Engineer: The target is an ArpU family phage packaging/lysis transcriptional regulator from Enterococcaceae, possibly one domain of it: MKTKELLLEVDQIETKKKARLVLNQYRRWQRIAGRPAVDIKSPIITDMPKNDSVFNQVEKRVIERVNAEVERDKIIRALAALSLVNRQILYFTYCDIEKRSNLWIGNVIGFSDKNIEKLKSRALLEFAEAYQGGILVVLKK

The starting design is a 67-residue minibinder: QKSAPEILWDIFLAEIRIAVLKFRLKRLKEAGSKNSEKVIKEIKKKIKKEKKKKKELKKKYEEKRKQ

Folding the sequences together gives this model.
């Protein structure tokens, strides 16, 4: 067994890429999770469906919402493990309704836009380490 | 009703709102506060309200964590 393989460095570029892919899904998961589970409380309930295809559609929507909640919560738990500043940077970048520029984020939290880019890079690496036990961390070959 | 991770997220959202309100306050003061005095008071009031809400949420989180 090679000792060198046990001491492989983190591939920062690929690790950040995977972190961005996960974080880019946050807004989608939040939209799905925020949907009503079923629309059976609508006025048309008087035509209570008697066929399995309607009940299967209701069940599918519930499953999609639960799955989206789970995926969103995985992201939230990883964000909670970050420092406040790094969490704020990733929140404004990936989770807020609007995508905020580095300049805007810096103005809000008190850093230059150049410092925000450096901090964002560090925040992505920390997120990758915190997400699901480090599954996003890529090691150099 | 809310889980501990959900309460932590609410605390963080309160922190986010405070940061944005403080930024708005700073910009109003820098742009000249001649006609902004009422808006500045309203923003300061909102900041106090969010800080109180955050304190209550932290207390709720600690109670939930003990369970």

Where do they meet?

Analyst: On a mostly helical target surface. Along the binder's first helix, Trp9, Phe12, Leu13 and Ile16 gather around the target's Tyr91, Val20 rests on its Phe92, and Phe23 reaches its Asn107 and Val108. All structures and outcomes here come from prediction, not laboratory measurement.

Engineer: How do the binder substitutions Glu15 to Val and Phe23 to Tyr together alter the interaction?

Analyst: It is predicted to diminish. Glu15 originally grazes the target's Leu84, Arg87 and Gln88, while Phe23 lies against Asn107 and Val108. The mutant has no reliable pose, and neither substitution can be singled out.

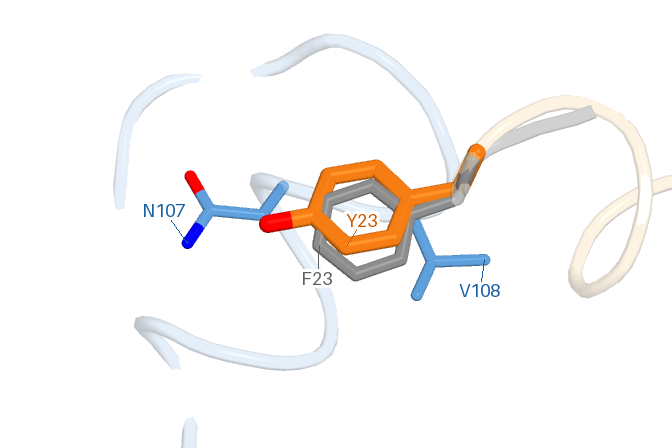
Phe23 to Tyr, overlaid on the earlier pose near Asn107 and Val108, with the old side chain gray, the new orange and target residues blue. Dashes in these pictures mark polar contacts in a single prediction; only those that persist from model to model count as bonds in the text.

Engineer: How would Glu15 to Thr alone change things?

Analyst: Predicted binding stays about the same. Threonine makes no lasting target contact, but glutamate's touch is light in this design, so presumably little is lost. We keep the starting design.

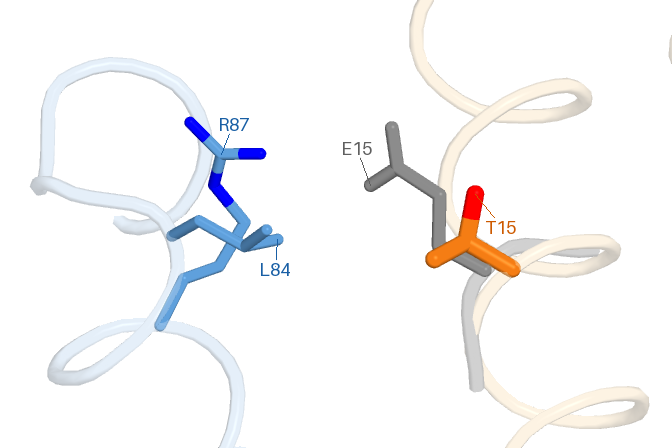
Glu15 to Thr beside the target's Leu84 and Arg87.

Engineer: Is a mutant with Phe12 to Ser and Glu15 to Arg a stronger binder?

Analyst: No, weaker in the prediction, with no dependable pose. Serine removes a ring that packs against the target's Leu84, Arg87, Gln88 and Tyr91, while arginine brings positive charge near Arg87. Either could hurt.

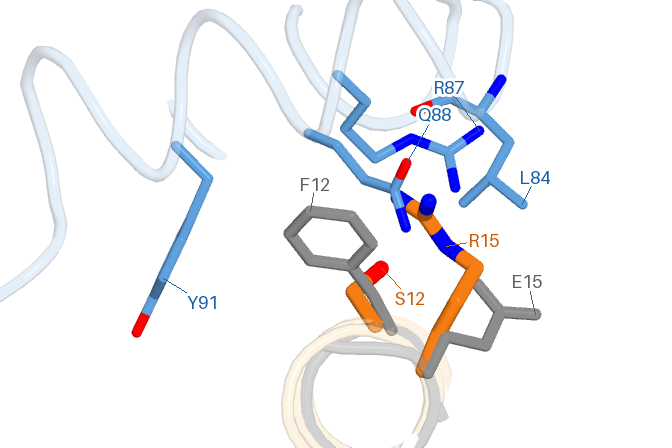
Phe12 to Ser and Glu15 to Arg, overlaid on the earlier pose by the target's Leu84, Arg87, Gln88 and Tyr91.

Engineer: Up, down or flat after Leu13 to Lys?

Analyst: Up, as modelled, making this the current lead. Leucine packs against the target's Tyr91, whereas lysine only brushes it, and the binder's Trp9 picks up the target's Cys95. Perhaps the helix settles differently; the contacts don't fully explain the gain.

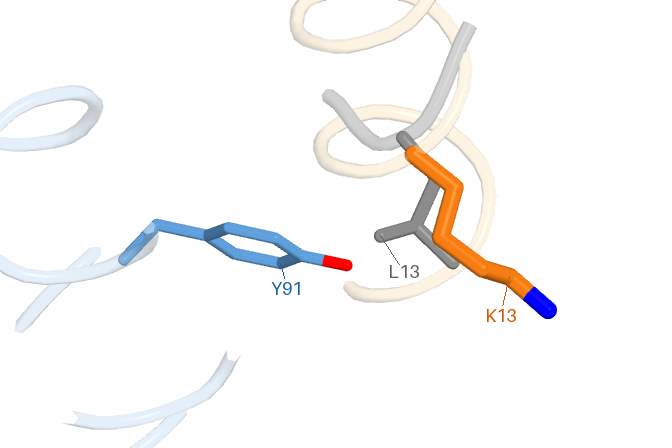
Leu13 to Lys beside the target's Tyr91.

Engineer: If the current lead acquires Pro5 to Phe and Val20 to Thr, which way does binding move?

Analyst: Sharply downward, the prediction says. In the lead, Pro5 sits on the target's Asp73 and Val20 on its Trp104; the mutant has no trustworthy pose. Phenylalanine may crowd one spot, or threonine's hydroxyl may suit the other's aromatic surface poorly.

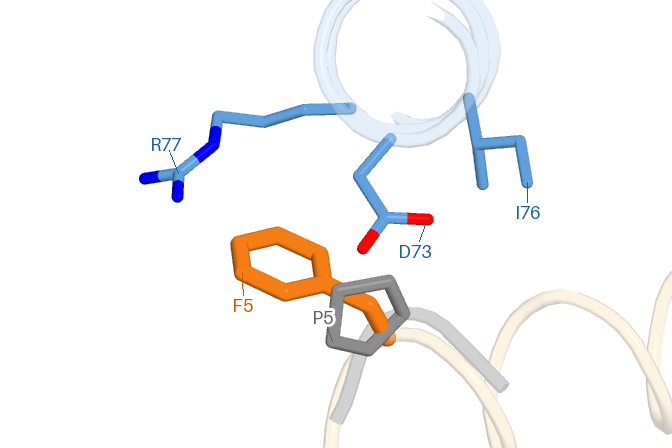
Pro5 to Phe near the target's Asp73, Ile76 and Arg77.

Engineer: What do Glu15 to Asp and Phe23 to Ala do to the interaction?

Analyst: They greatly diminish it in the model, leaving the pose uncertain. In the current lead, Glu15 packs on the target's Leu84, forms a salt bridge with Arg87 and makes a backbone hydrogen bond to Gln88. Aspartate keeps the charge but may fall short, while alanine removes the ring lying on Asn107 and Val108. Their effects can't be separated.

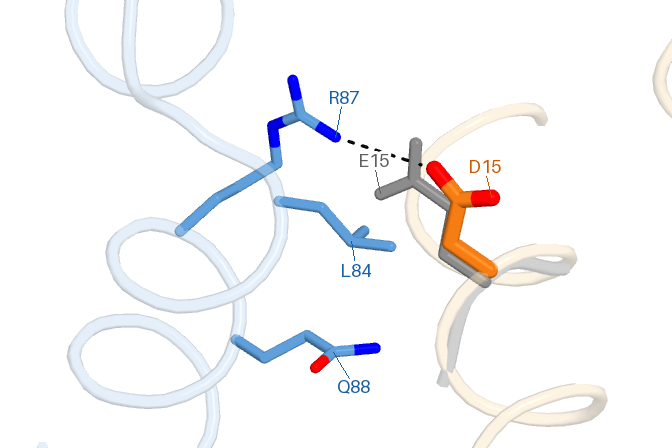
Glu15 to Asp near the target's Leu84, Arg87 and Gln88.

Engineer: How would Lys26 to Arg change the interaction?

Analyst: It is expected to strengthen it, and this becomes the current lead. Lysine has no steady partner, but arginine hydrogen-bonds to the backbone of the target's Asn107 and Val108. Its longer reach and multiple hydrogen-bond donors probably suit the backbone carbonyls there.

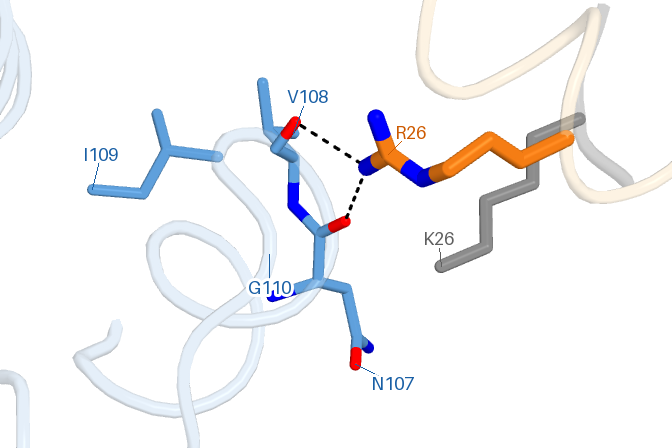
Lys26 to Arg beside the target's Asn107, Val108, Ile109 and Gly110.

Engineer: Does Leu8 to Tyr with Lys13 to Arg make a stronger binder?

Analyst: No, a weaker one is predicted. Tyr8 keeps leucine's packing on the target's Ile76 and Ala80 and adds a hydrogen bond to Arg87, while Arg13 lies more fully against Tyr91. The binder's Trp9 hydrogen-bonds to the target's Tyr26, and its Glu6 pairs with Arg72 but approaches the like-charged Glu69. Meanwhile the binder's Phe12 loses Ile76, Leu79 and Ala80, which may outweigh the new polar contacts.

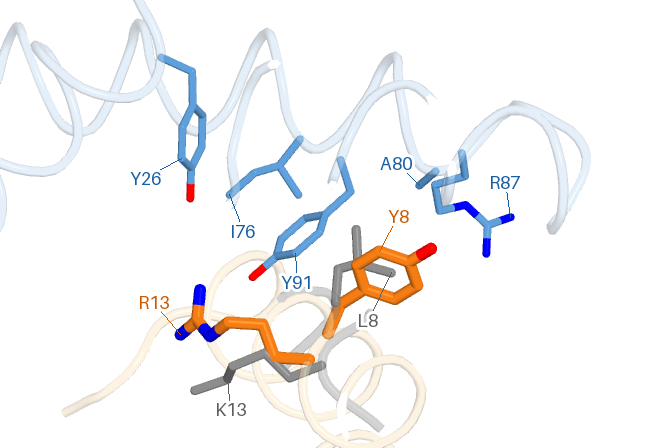
Leu8 to Tyr and Lys13 to Arg among the target's Tyr26, Ile76, Ala80, Arg87 and Tyr91.

Engineer: Up, down or flat with Glu15 to Trp and Ala19 to Tyr?

Analyst: Far down in the prediction, without a credible pose. Tryptophan cannot keep the salt bridge to the target's Arg87, and tyrosine adds bulk where alanine just skims Gln88 and Val108. Lost charge pairing, crowding or both could be responsible.

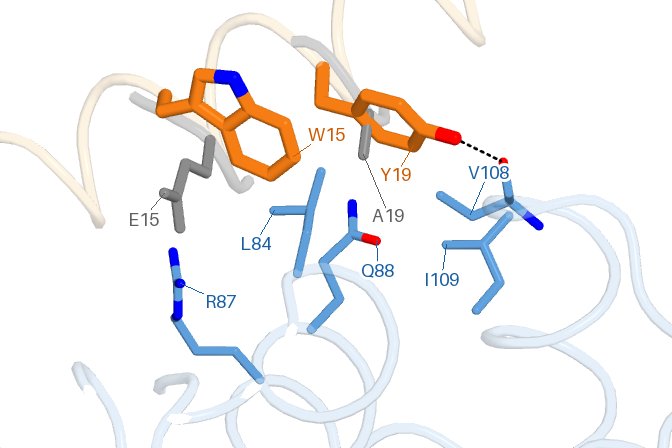
Glu15 to Trp and Ala19 to Tyr near the target's Leu84, Arg87, Gln88, Val108 and Ile109.

Engineer: Suppose the current lead takes Pro5 to Val and Trp9 to Arg. Where does binding go?

Analyst: Upward, as computed, so both carry forward. Proline touches the target's Asp73, and valine extends that packing to Ile76 and Arg77. Arg9 keeps tryptophan's contact with Ile76, gives up Tyr26, Tyr91 and Cys95, and lies against Arg72 despite their like charges. Valine's broader fit may help, but neither substitution is isolated.

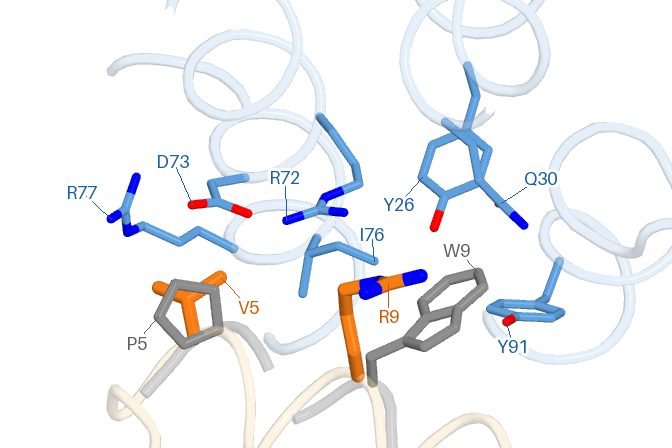
Pro5 to Val and Trp9 to Arg among the target's Tyr26, Gln30, Arg72, Asp73, Ile76, Arg77 and Tyr91.

Engineer: How do Phe12 to Ile and Ile16 to Ala alter the interaction?

Analyst: It is enhanced in the model, and the pair joins the current lead. Ile12 retains the target's Ala80, Arg87 and Tyr91 but drops Ile76 and Leu79; Ala16 retains Tyr91 and Phe92 but drops Gln88. The binder's Leu8 also leaves Ile76, while its Arg9 gains a hydrogen bond to the target's Tyr26. Smaller nonpolar side chains may let the helix seat better, though the credit can't be divided.

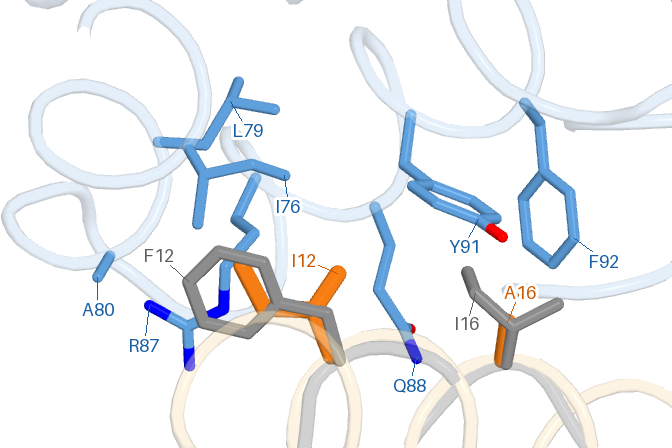
Phe12 to Ile and Ile16 to Ala among the target's Ile76, Leu79, Ala80, Arg87, Gln88, Tyr91 and Phe92.

Engineer: How would Phe23 to Gln affect binding?

Analyst: It likely wouldn't, by the prediction, so the lead stands. Glutamine lies against the target's Asn107 and Val108 as phenylalanine does, suggesting this spot doesn't require an aromatic ring.

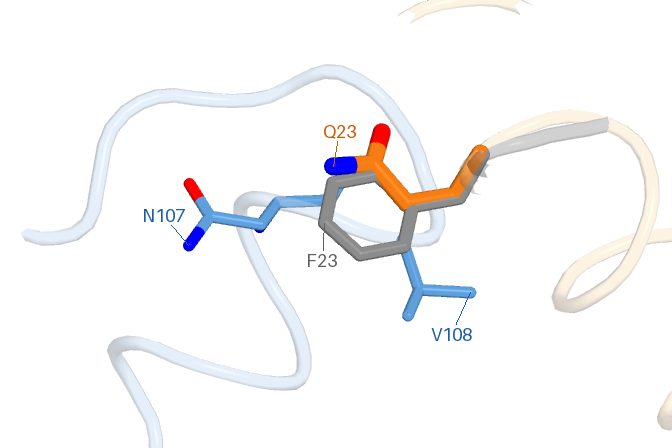
Phe23 to Gln against the target's Asn107 and Val108.

Engineer: Is the mutant with Phe23 to Tyr and Lys29 to Glu stronger?

Analyst: No, about equivalent as modelled, and it isn't adopted. Tyrosine preserves the packing on the target's Asn107 and Val108. Neither residue at binder position 29 holds a target contact, which may be why reversing the charge shows little effect.

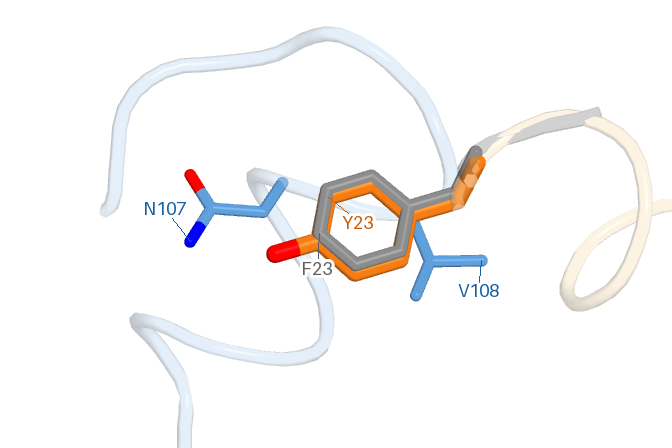
Phe23 to Tyr beside the target's Asn107 and Val108.

Engineer: And Phe23 to Tyr by itself: up, down or flat?

Analyst: Computed binding is flat, so Phe23 stays. Both rings cover the target's Asn107 and Val108, and the hydroxyl finds no evident partner. That casts suspicion on Val15 in the first mutant, although the background differs.

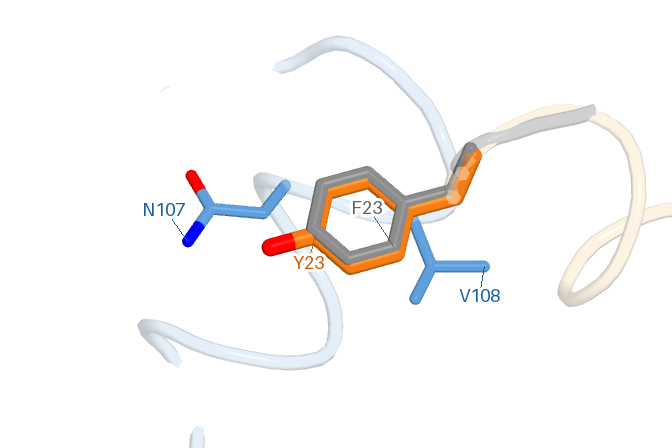
Phe23 to Tyr with the target's Asn107 and Val108.

Engineer: Which way would binding move with Val5 to Tyr and Glu15 to Lys?

Analyst: Steeply downward, according to the prediction, with no convincing pose. Tyrosine may be too large where valine meets the target's Asp73, Ile76 and Arg77, and lysine replaces Arg87's salt-bridge partner with a like charge. Either might suffice.

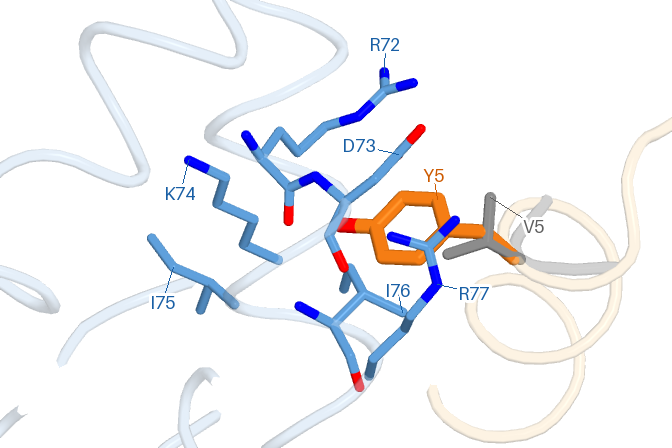
Val5 to Tyr, overlaid on the earlier pose along the target's Arg72 through Arg77.

Engineer: What do Phe23 to Tyr and Arg27 to Lys do to the interaction?

Analyst: They leave it essentially unaltered in the model, and the lead stays. Tyrosine again rests on the target's Asn107 and Val108, while neither arginine nor lysine at binder position 27 steadily touches the target.

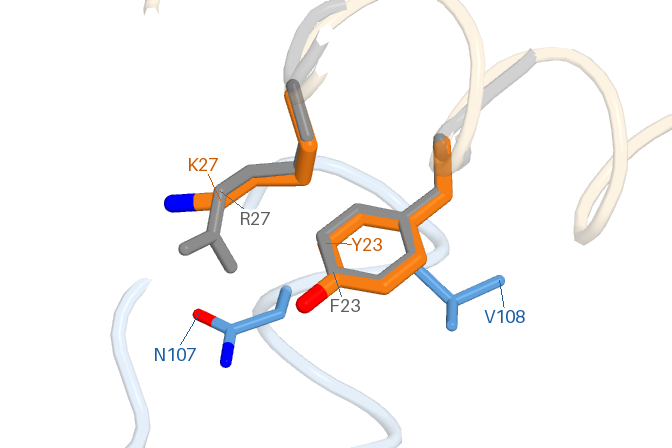
The Phe23 to Tyr and Arg27 to Lys mutant near the target's Asn107 and Val108.

Engineer: How would Glu15 to Ile change the interaction?

Analyst: It is predicted to weaken it greatly, leaving no reliable pose. Isoleucine might pack on the target's Leu84, but it cannot form glutamate's salt bridge with Arg87, and the backbone hydrogen bond to Gln88 may go too. Threonine was tolerated when Glu15 only grazed these residues, so the position seems to matter once it is engaged.

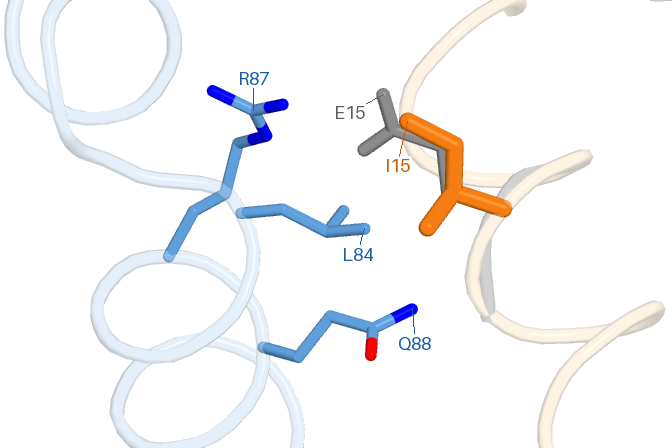
Glu15 to Ile, overlaid on the earlier pose by the target's Leu84, Arg87 and Gln88.

Engineer: Which design comes out best overall?

Analyst: The current lead, carrying Pro5 to Val, Trp9 to Arg, Phe12 to Ile, Leu13 to Lys, Ile16 to Ala and Lys26 to Arg. Its interface is confidently modelled, and its predicted binding is far better than the starting design's: QKSAVEILRDIIKAEARIAVLKFRLRRLKEAGSKNSEKVIKEIKKKIKKEKKKKKELKKKYEEKRKQ

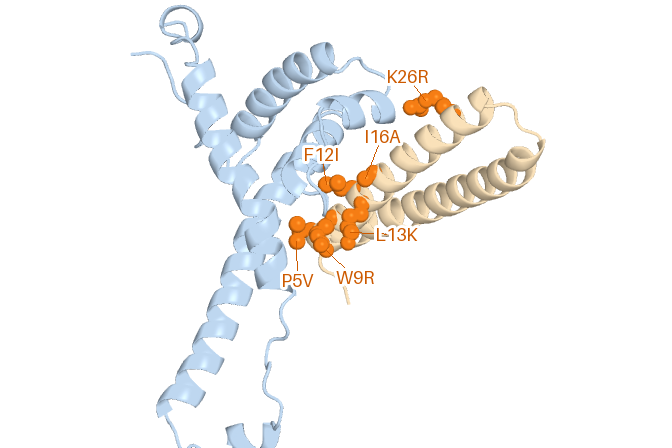
The final complex, with the target pale blue, the binder pale orange and side chains changed from the start as orange spheres.

Engineer: So what does this target want from a binder?

Analyst: The predictions favor a helix with modestly sized nonpolar side chains: Val5 on the target's Asp73, Ile76 and Arg77, Leu8 and Ile12 on Ala80, and Ile12, Ala16, Ala19 and Val20 along the stretch formed by Tyr91, Phe92 and Trp104.

Polar anchors complete the face. The binder's Glu15 pairs with the target's Arg87, its Arg9 hydrogen-bonds to Tyr26 and Gln30, and its Arg26 holds the backbone of Asn107 and Val108. Binder position 13 does better with lysine than leucine, and position 23 accepts phenylalanine, tyrosine or glutamine.

The predictions argue most clearly against replacing Glu15 once its salt bridge forms. They also caution against aromatic bulk at binder positions 5, 8 and 19, serine at 12, threonine at 20 and alanine at 23, though each of those appears only alongside another substitution.